# Side-chain replacements in a nanobody against a DUF982 protein

The target, a DUF982 domain-containing protein from the Rhizobium/Agrobacterium group: MTTSELKVAVRPLHVEIDGVGRYRQVFSVDDLAALLLGGGWPQSAKADPAFHRALATSLDAMELYIDPETAREAFVRAAHAAGMHVLPDDMAEMRKAG

The starting binder, a 126-residue nanobody: EVQLLESGGGLVQAGDSLRLSCAASGRTFRSKLMGWFRQAPGKEREFVAAIILIGGFTYYADSVKGRFTISRDNAKNTVYLQMNSLKPEDTAIYYCAAARRLYALRYYGPSNYDYWGQGTQVTVSS

The two are predicted to dock like this:
């Protein structure tokens, strides 16, 4: 039995985690959890409360205990706290800076 | 069904160390959070420490930070509480608890835990 059919979809995003201006696309709450737990997430950012909330909501969303959109919102806040941009969420603000 | 069994309690003197263990068993163990609570006579059960089993992130009550350490053995379904620099006010029955949901990381709330051990007594004499 394959588990790939069990991933919980999230409204897609691209997060700037692979370096400045380098984005990785996310399609599921499983992807959110993997990024938060992975070696690419800045270690200093793992002390921020936003990181812990994003991790908790992603894990609960994987089992459908909460709405995936809630996990997505928490993830975006964690990314911002870590100094990463998120697309499309940050498009308006990035245009004003440019 | 998850069953939790605490061990390692006892009588010690102030300043001593003690290590509690919580062995988890059951047909399927799917908890994401494990924690320790304690209850002194006449008082409410209070949060001591918690660990998210995926990732190993830990949380502590202010009264025990720097003295107590929660940890887990990845090879066993066991969580530990290392208690250093024990004080008479640490005297209590210590309970292991486990939760299937993180509840937006509300680790301090006993109502958010699904499974509880029977407790182990820790007595710290002055």
């Amino acid at each position: 039995m394959t588990t790939s059919e069990l991933k919980v979809a999230v409204r897609p995003l691209h997060v700037e985690i692979d370096g400045v201006g380098r984005y990785r696309q996310v399609f599921s709450v499983d992807d959110l959890a993997a990024l938060l737990l992975g070696g690419g997430w800045p270690q200093s950012a793992k002390a921020d409360p936003a990181f812990h909330r994003a991790l908790a909501t992603s894990l609960d969303a994987m089992e459908l205990y909460i709405d995936p959109e809630t996990a997505r919102e928490a993830f975006v806040r964690a990314a911002h706290a870590a100094g990463m941009h998120v697309l499309p969420d940050d498009m308006a603000e990035m245009r004003k800076a440019g | 069904e998850v069953q939790l069994l605490e061990s390692g309690g006892g009588l010690v003197q102030a300043g001593d160390s003690l290590r509690l263990s919580c062995a988890a068993s059951g047909r399927t163990f799917r908890s994401k959070l494990m924690g320790w609570f304690r209850q002194a006579p006449g008082k409410e059960r209070e949060f001591v420490a918690a660990i998210i089993l995926i990732g190993g992130f830990t949380y502590y009550a202010d009264s025990v930070k720097g003295r107590f350490t929660i940890s887990r053995d990845n090879a066993k379904n066991t969580v530990y509480l290392q208690m250093n620099s024990l004080k008479p006010e640490d005297t209590a029955i210590y309970y292991c608890a486990a939760a299937r949901r993180l509840y937006a990381l509300r680790y301090y709330g006993p109502s958010n835990y699904d499974y509880w051990g029977q407790g182990t007594q820790v007595t710290v004499s002055s």

The site was mostly helical. It combined hydrophobic target residues (L37, F51, L55, A56, L59) with polar and charged ones (H52, R53, D60, E63), along with Y65 in a loop. The binder reached it through all three variable loops, CDR1 to CDR3. Numbering is sequential along each chain and follows no antibody scheme.

Every structure and every change in binding described here was computed, not measured. Each trial made one or more replacements in the binder and was compared with the reference, the best design up to that point.

## Trial 1: I52T and F57N

In the binder's CDR2, I52 grazed target L55 and L59, while F57 packed against target F51, H52 and L55. With I52T and F57N, the predicted hold on the target was much looser. The variant could not be placed on the target reliably. Both replacements put smaller, polar groups against a largely hydrophobic patch, a likely mismatch, though their separate effects were unknown.

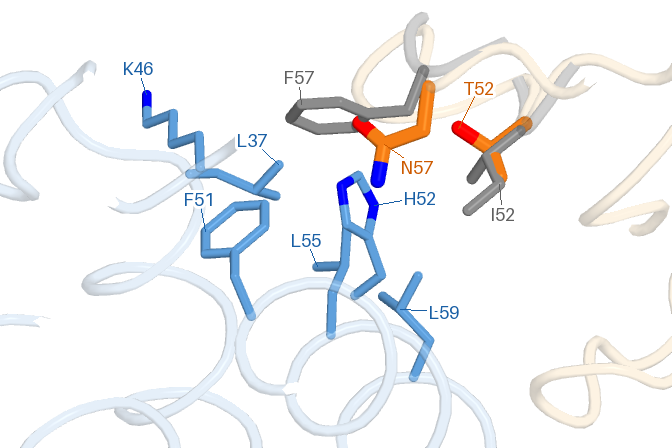
I52T and F57N overlaid on the reference, with old side chains in gray, new ones in orange and target residues, including F51, H52, L55 and L59, in blue. These views use one predicted model apiece and draw its polar contacts as dashes; the text goes by what most predictions agree on, which may be fewer bonds.

## Trial 2: Y103G and S111E

Y103 in CDR3 made a backbone hydrogen bond to target D60, and S111 had no steady contact. The variant carrying Y103G and S111E came out as probably a weaker binder than the reference, by prediction, and its position was uncertain. Glycine keeps the backbone atoms needed for that bond but may have left the loop too flexible. An effect of the added glutamate could not be excluded.

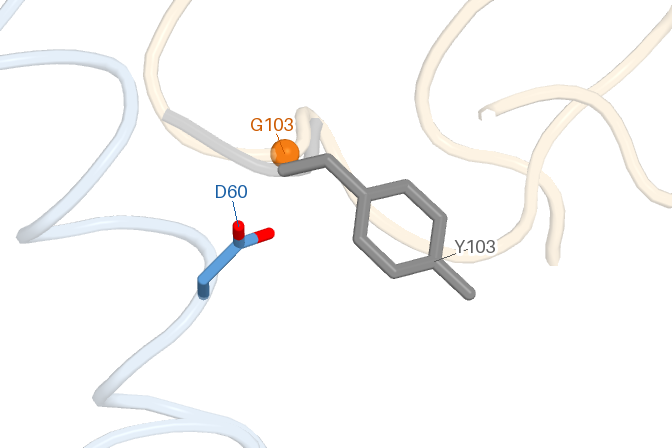
Y103G beside target D60.

## Trial 3: F57L

F57L exchanged the ring lying against target F51, H52 and L55 for a branched aliphatic group. With leucine here, predicted affinity fell sharply, and no dependable binding geometry emerged. Since leucine is also hydrophobic, the patch probably needed the size or flat face of the ring as well.

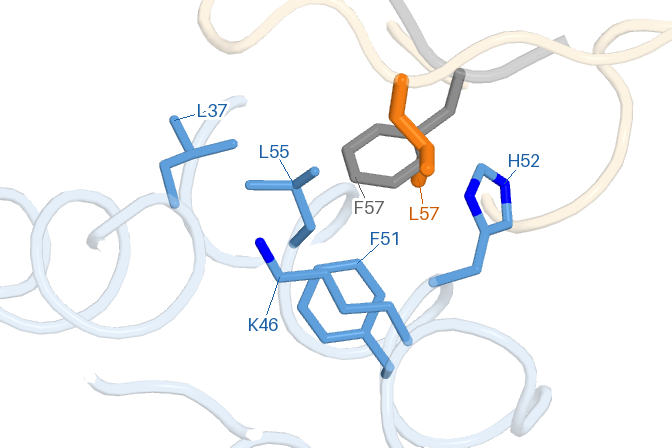
F57L with target F51, H52 and L55.

## Trial 4: R101I

R101 in CDR3 rested against target Y65. The modelled effect of R101I was a looser hold, with no trustworthy picture of the new contacts. Arginine can lay its long side chain along an aromatic ring, and its positive charge may suit the nearby target D60 and E63. Isoleucine offers neither that reach nor that charge.

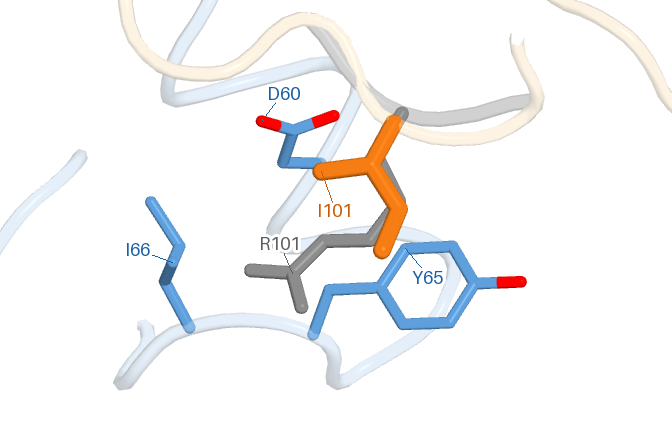
R101I with target D60, Y65 and I66.

## Trial 5: L105D

L105 in CDR3 packed against target H52 and A56. L105D was predicted to bind far more weakly than the reference, and the complex was poorly defined. With the surrounding loops as they then stood, the leucine's packing was apparently hard to give up for a short, charged group.

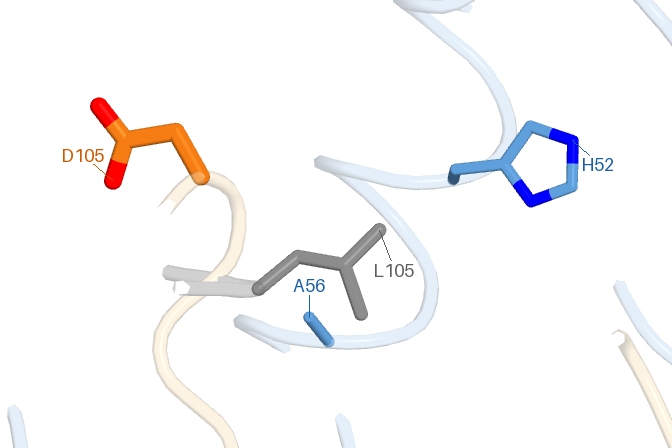
L105D overlaid on the reference, beside target H52 and A56.

## Trial 6: L105I

L105I put an isomer in place of the leucine touching target H52 and A56. Expected affinity dropped, and the binder's placement was again unsure. Isoleucine is similarly hydrophobic but branches closer to the backbone, so shape seemed to matter in this version of the loop.

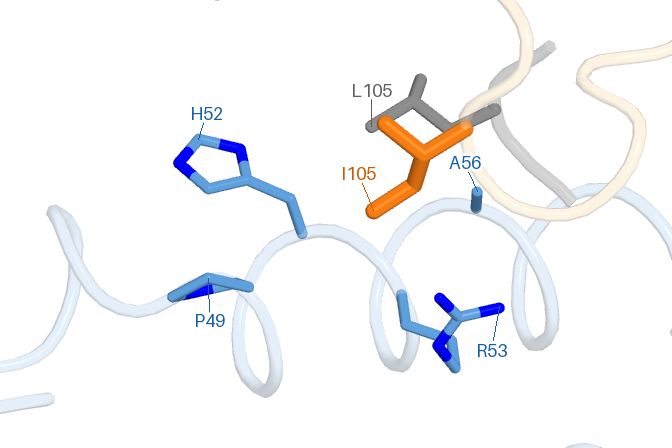
L105I with target P49, H52, R53 and A56.

## Trial 7: G55W

The binder's G55, in CDR2, only brushed target L37. G55W loosened the predicted hold greatly and left no credible arrangement of the complex. There may have been no room for tryptophan, or the turn may have needed a backbone conformation that glycine adopts most easily.

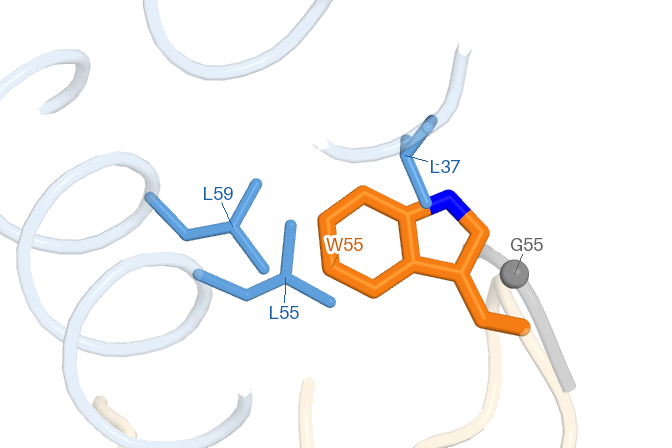
G55W with target L37, L55 and L59.

## Trial 8: R101D

R101D reversed the charge of the residue lying against target Y65. The prediction was for much weaker binding than the reference, without a settled geometry. The loss exceeded that with isoleucine, plausibly because aspartate both gave up the arginine's reach and brought negative charge toward target D60 and E63.

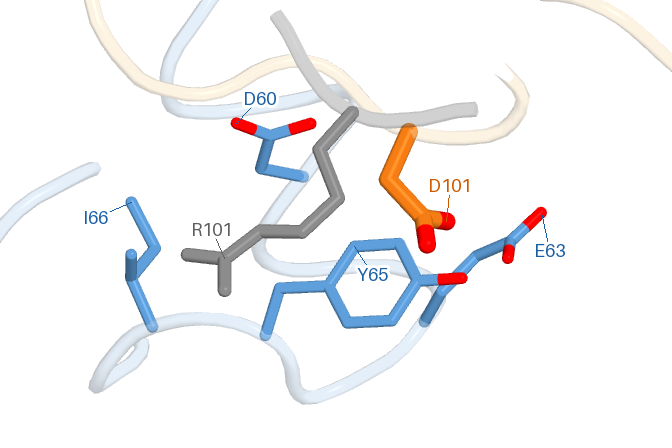
R101D overlaid on the reference, near target D60, E63, Y65 and I66.

## Trial 9: Y59F and L105E

The binder's Y59, in CDR2, packed against target H52 and hydrogen-bonded to it, while L105 touched target H52 and A56. With Y59F and L105E, computed affinity fell steeply, and the new contacts could not be read. Phenylalanine lacks tyrosine's hydrogen-bonding hydroxyl, and glutamate may have disturbed the leucine's packing. Either could have caused the loss.

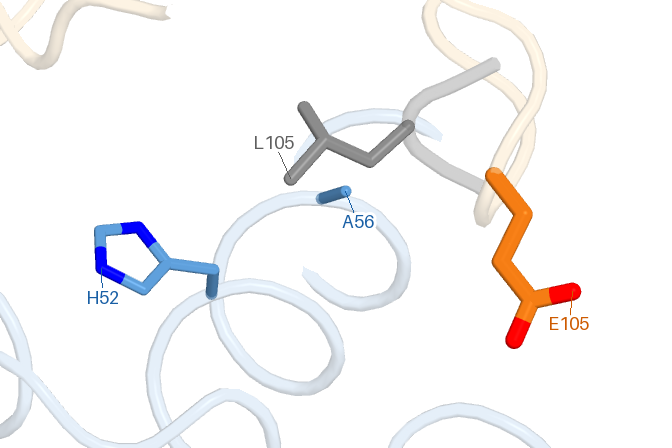
L105E overlaid on the reference, beside target H52 and A56.

## Trial 10: L105D and P110E

Here L105D, at the contact with target H52 and A56, was paired with P110E, at a CDR3 position with no steady contact. The modelled hold was far looser, and the variant found no convincing placement. L105D alone had done much the same, so P110E evidently did not compensate.

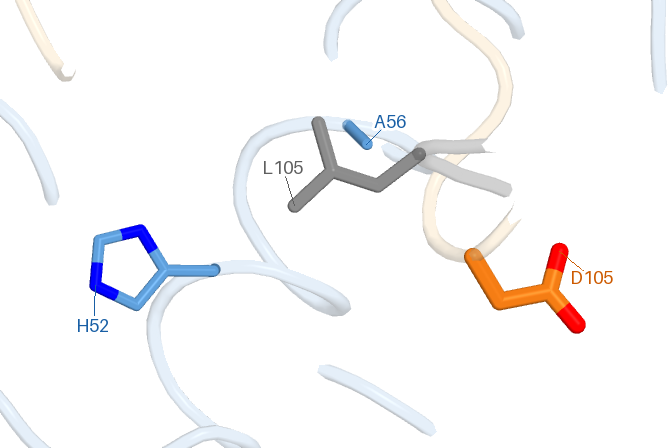
L105D overlaid on the reference, with target H52 and A56.

## Trial 11: I52L

The reference was still the starting design, whose I52 made only glancing contact with target L55 and L59. I52L was predicted to bind more tightly and became the new reference. The leucine packed against target L55. Moving the branch one carbon outward probably brought hydrophobic bulk within better reach of the helix.

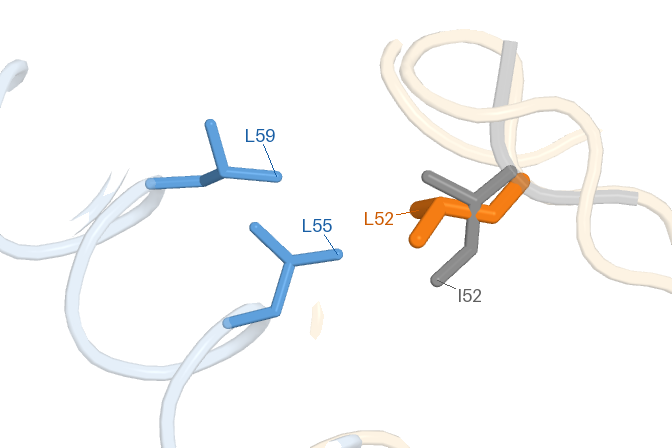
I52L with target L55 and L59.

## Trial 12: I54V and A104G

I54 in CDR2 packed against target L59, and A104 in CDR3 lightly touched target R53 and A56. With I54V and A104G, expected affinity rose, and both were carried forward. V54 still packed against target L59, and G104 kept the same light contacts, so the contacts did not explain the gain. Trimming either side chain may have eased the fit.

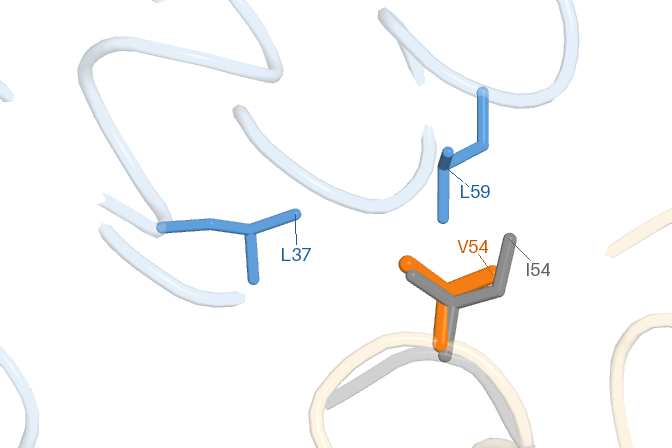
I54V with target L37 and L59.

## Trial 13: R100H and L105P

In the reference, R100 of CDR3 hydrogen-bonded to target Y65, and L105 still lay against target H52 and A56. R100H with L105P gave a much looser predicted hold and no reliable model of the complex. Histidine may have been too short to reach target Y65, and proline, which restricts the backbone and lacks an amide hydrogen, may have distorted the loop. The pairing left these explanations unresolved.

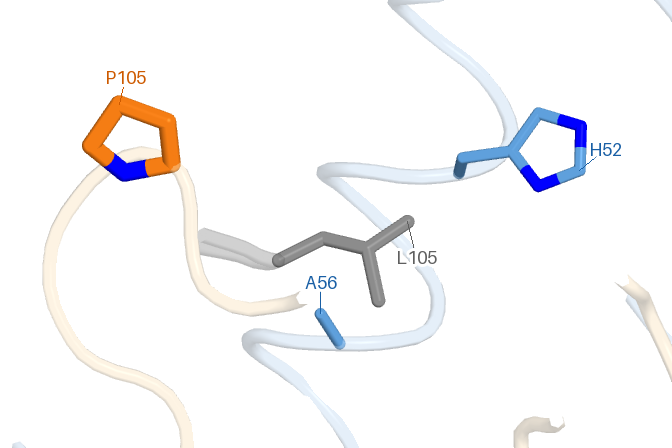
L105P overlaid on the reference, beside target H52 and A56.

## Trial 14: F57I

F57I was another replacement of the ring that covered target F51, H52 and L55. It was predicted to bind far more weakly than the reference. I57 packed against target F51 but lost H52 and L55. Together with the leucine result, this suggested that a smaller aliphatic group could not span the patch.

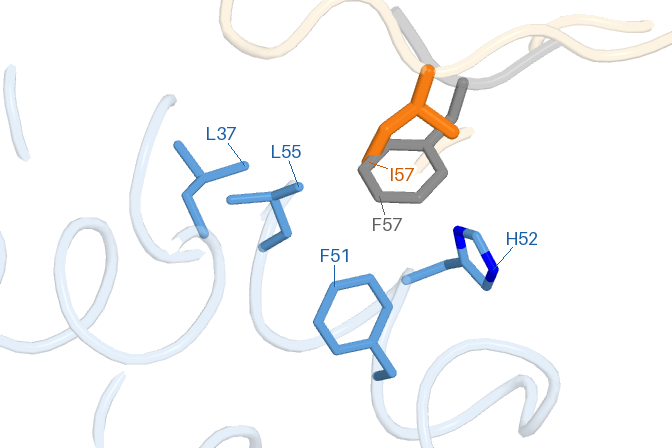
F57I with target L37, F51, H52 and L55.

## Trial 15: Y59N

Y59N shortened the binder residue that both packed against and hydrogen-bonded to target H52. Computed affinity declined sharply, and the binding geometry became uncertain. Asparagine can form hydrogen bonds, but it probably lacked the length to make this one, and it had no ring to lay against the histidine.

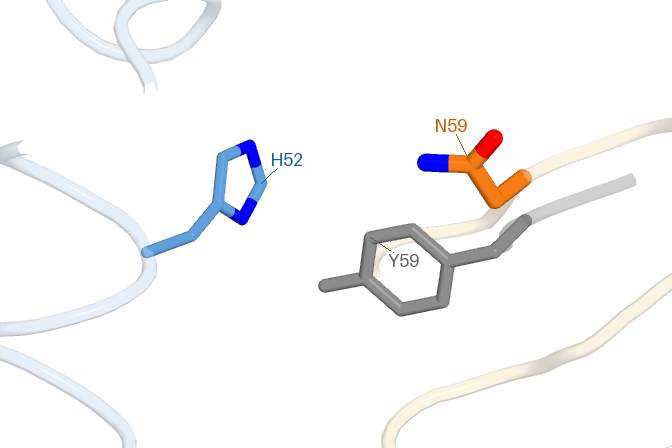
Y59N beside target H52.

## Trial 16: R106N

R106 in CDR3 had no steady contact with the target. R106N tightened the modelled hold and joined the reference. N106 made no steady contact either, so any explanation had to be indirect, perhaps a change in the loop's preferred shape or in its overall charge.

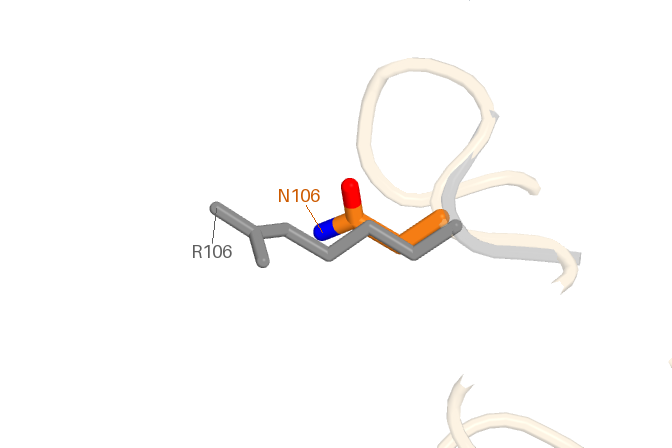
R106N, with no target residue close enough to be drawn.

## Trial 17: S31I and L105D

S31 in CDR1 had no steady contact, and L105 packed against target H52 and A56. S31I with L105D was predicted to bind more tightly than the reference, and both were kept.

I31 made no steady contact, while D105 packed against target R53. The binder's L52 gained contact with target L59. Meanwhile, a salt bridge from binder K32 to target D60, present in the reference, was lost, as was the hydrogen bond from binder R100 to target Y65.

Aspartate may have suited the positive charge of target R53, although no salt bridge appeared between them. L105D had fared badly in trials 5 and 10, but it now lay between G104 and N106, which may have let the loop sit differently. The other accumulated replacements or S31I could also have been responsible, so the gain could not be assigned to the aspartate.

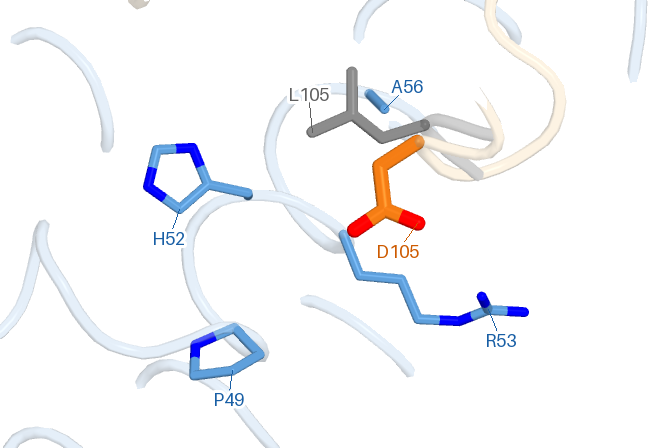
L105D with target P49, H52, R53 and A56.

## The final design

The best design overall came from trial 17: EVQLLESGGGLVQAGDSLRLSCAASGRTFRIKLMGWFRQAPGKEREFVAAILLVGGFTYYADSVKGRFTISRDNAKNTVYLQMNSLKPEDTAIYYCAAARRLYGDNYYGPSNYDYWGQGTQVTVSS

It carried S31I, I52L, I54V, A104G, L105D and R106N. Its predicted binding was far better than that of the starting design, and its interface was modelled with confidence.

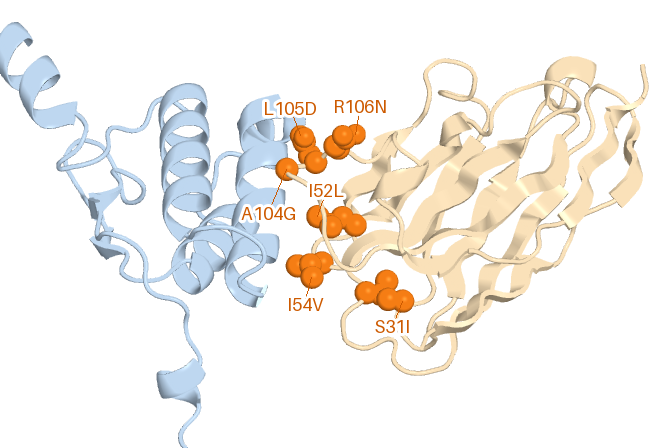
The whole final complex, with the target in pale blue, the binder in pale orange and side chains that differ from the start as orange spheres.

## What this target wants from a binder

The predictions favored hydrophobic side chains of the right shape in CDR2. Binder F57 covered target F51, H52 and L55, and binder Y59 supplied both a ring and a hydrogen bond to target H52. Leucine was preferred to isoleucine at binder position 52, against target L55 and L59, while binder V54 met target L37 and L59.

Toward the acidic part of the site, the predictions favored keeping positive residues. Binder K32 formed a salt bridge with target E63, though it was never replaced to test this. Binder R101 packed against target Y65 and hydrogen-bonded to its backbone.

The rest of CDR3 relied heavily on its backbone. Binder L102 and Y103 made backbone hydrogen bonds to target D60, with L102 also packing against target A56 and L59, and binder G104 made one to target R53. Position 105 depended on context: leucine was favored in the starting design, and aspartate succeeded only alongside the other final replacements. Asparagine was preferred to arginine at binder position 106, despite making no steady contact.

The predictions argued against giving up the rings at binder positions 57 and 59, putting tryptophan at 55, or exchanging R101 for isoleucine or, especially, aspartate. Y103G and L105P also warranted caution, although each was tried only as part of a pair.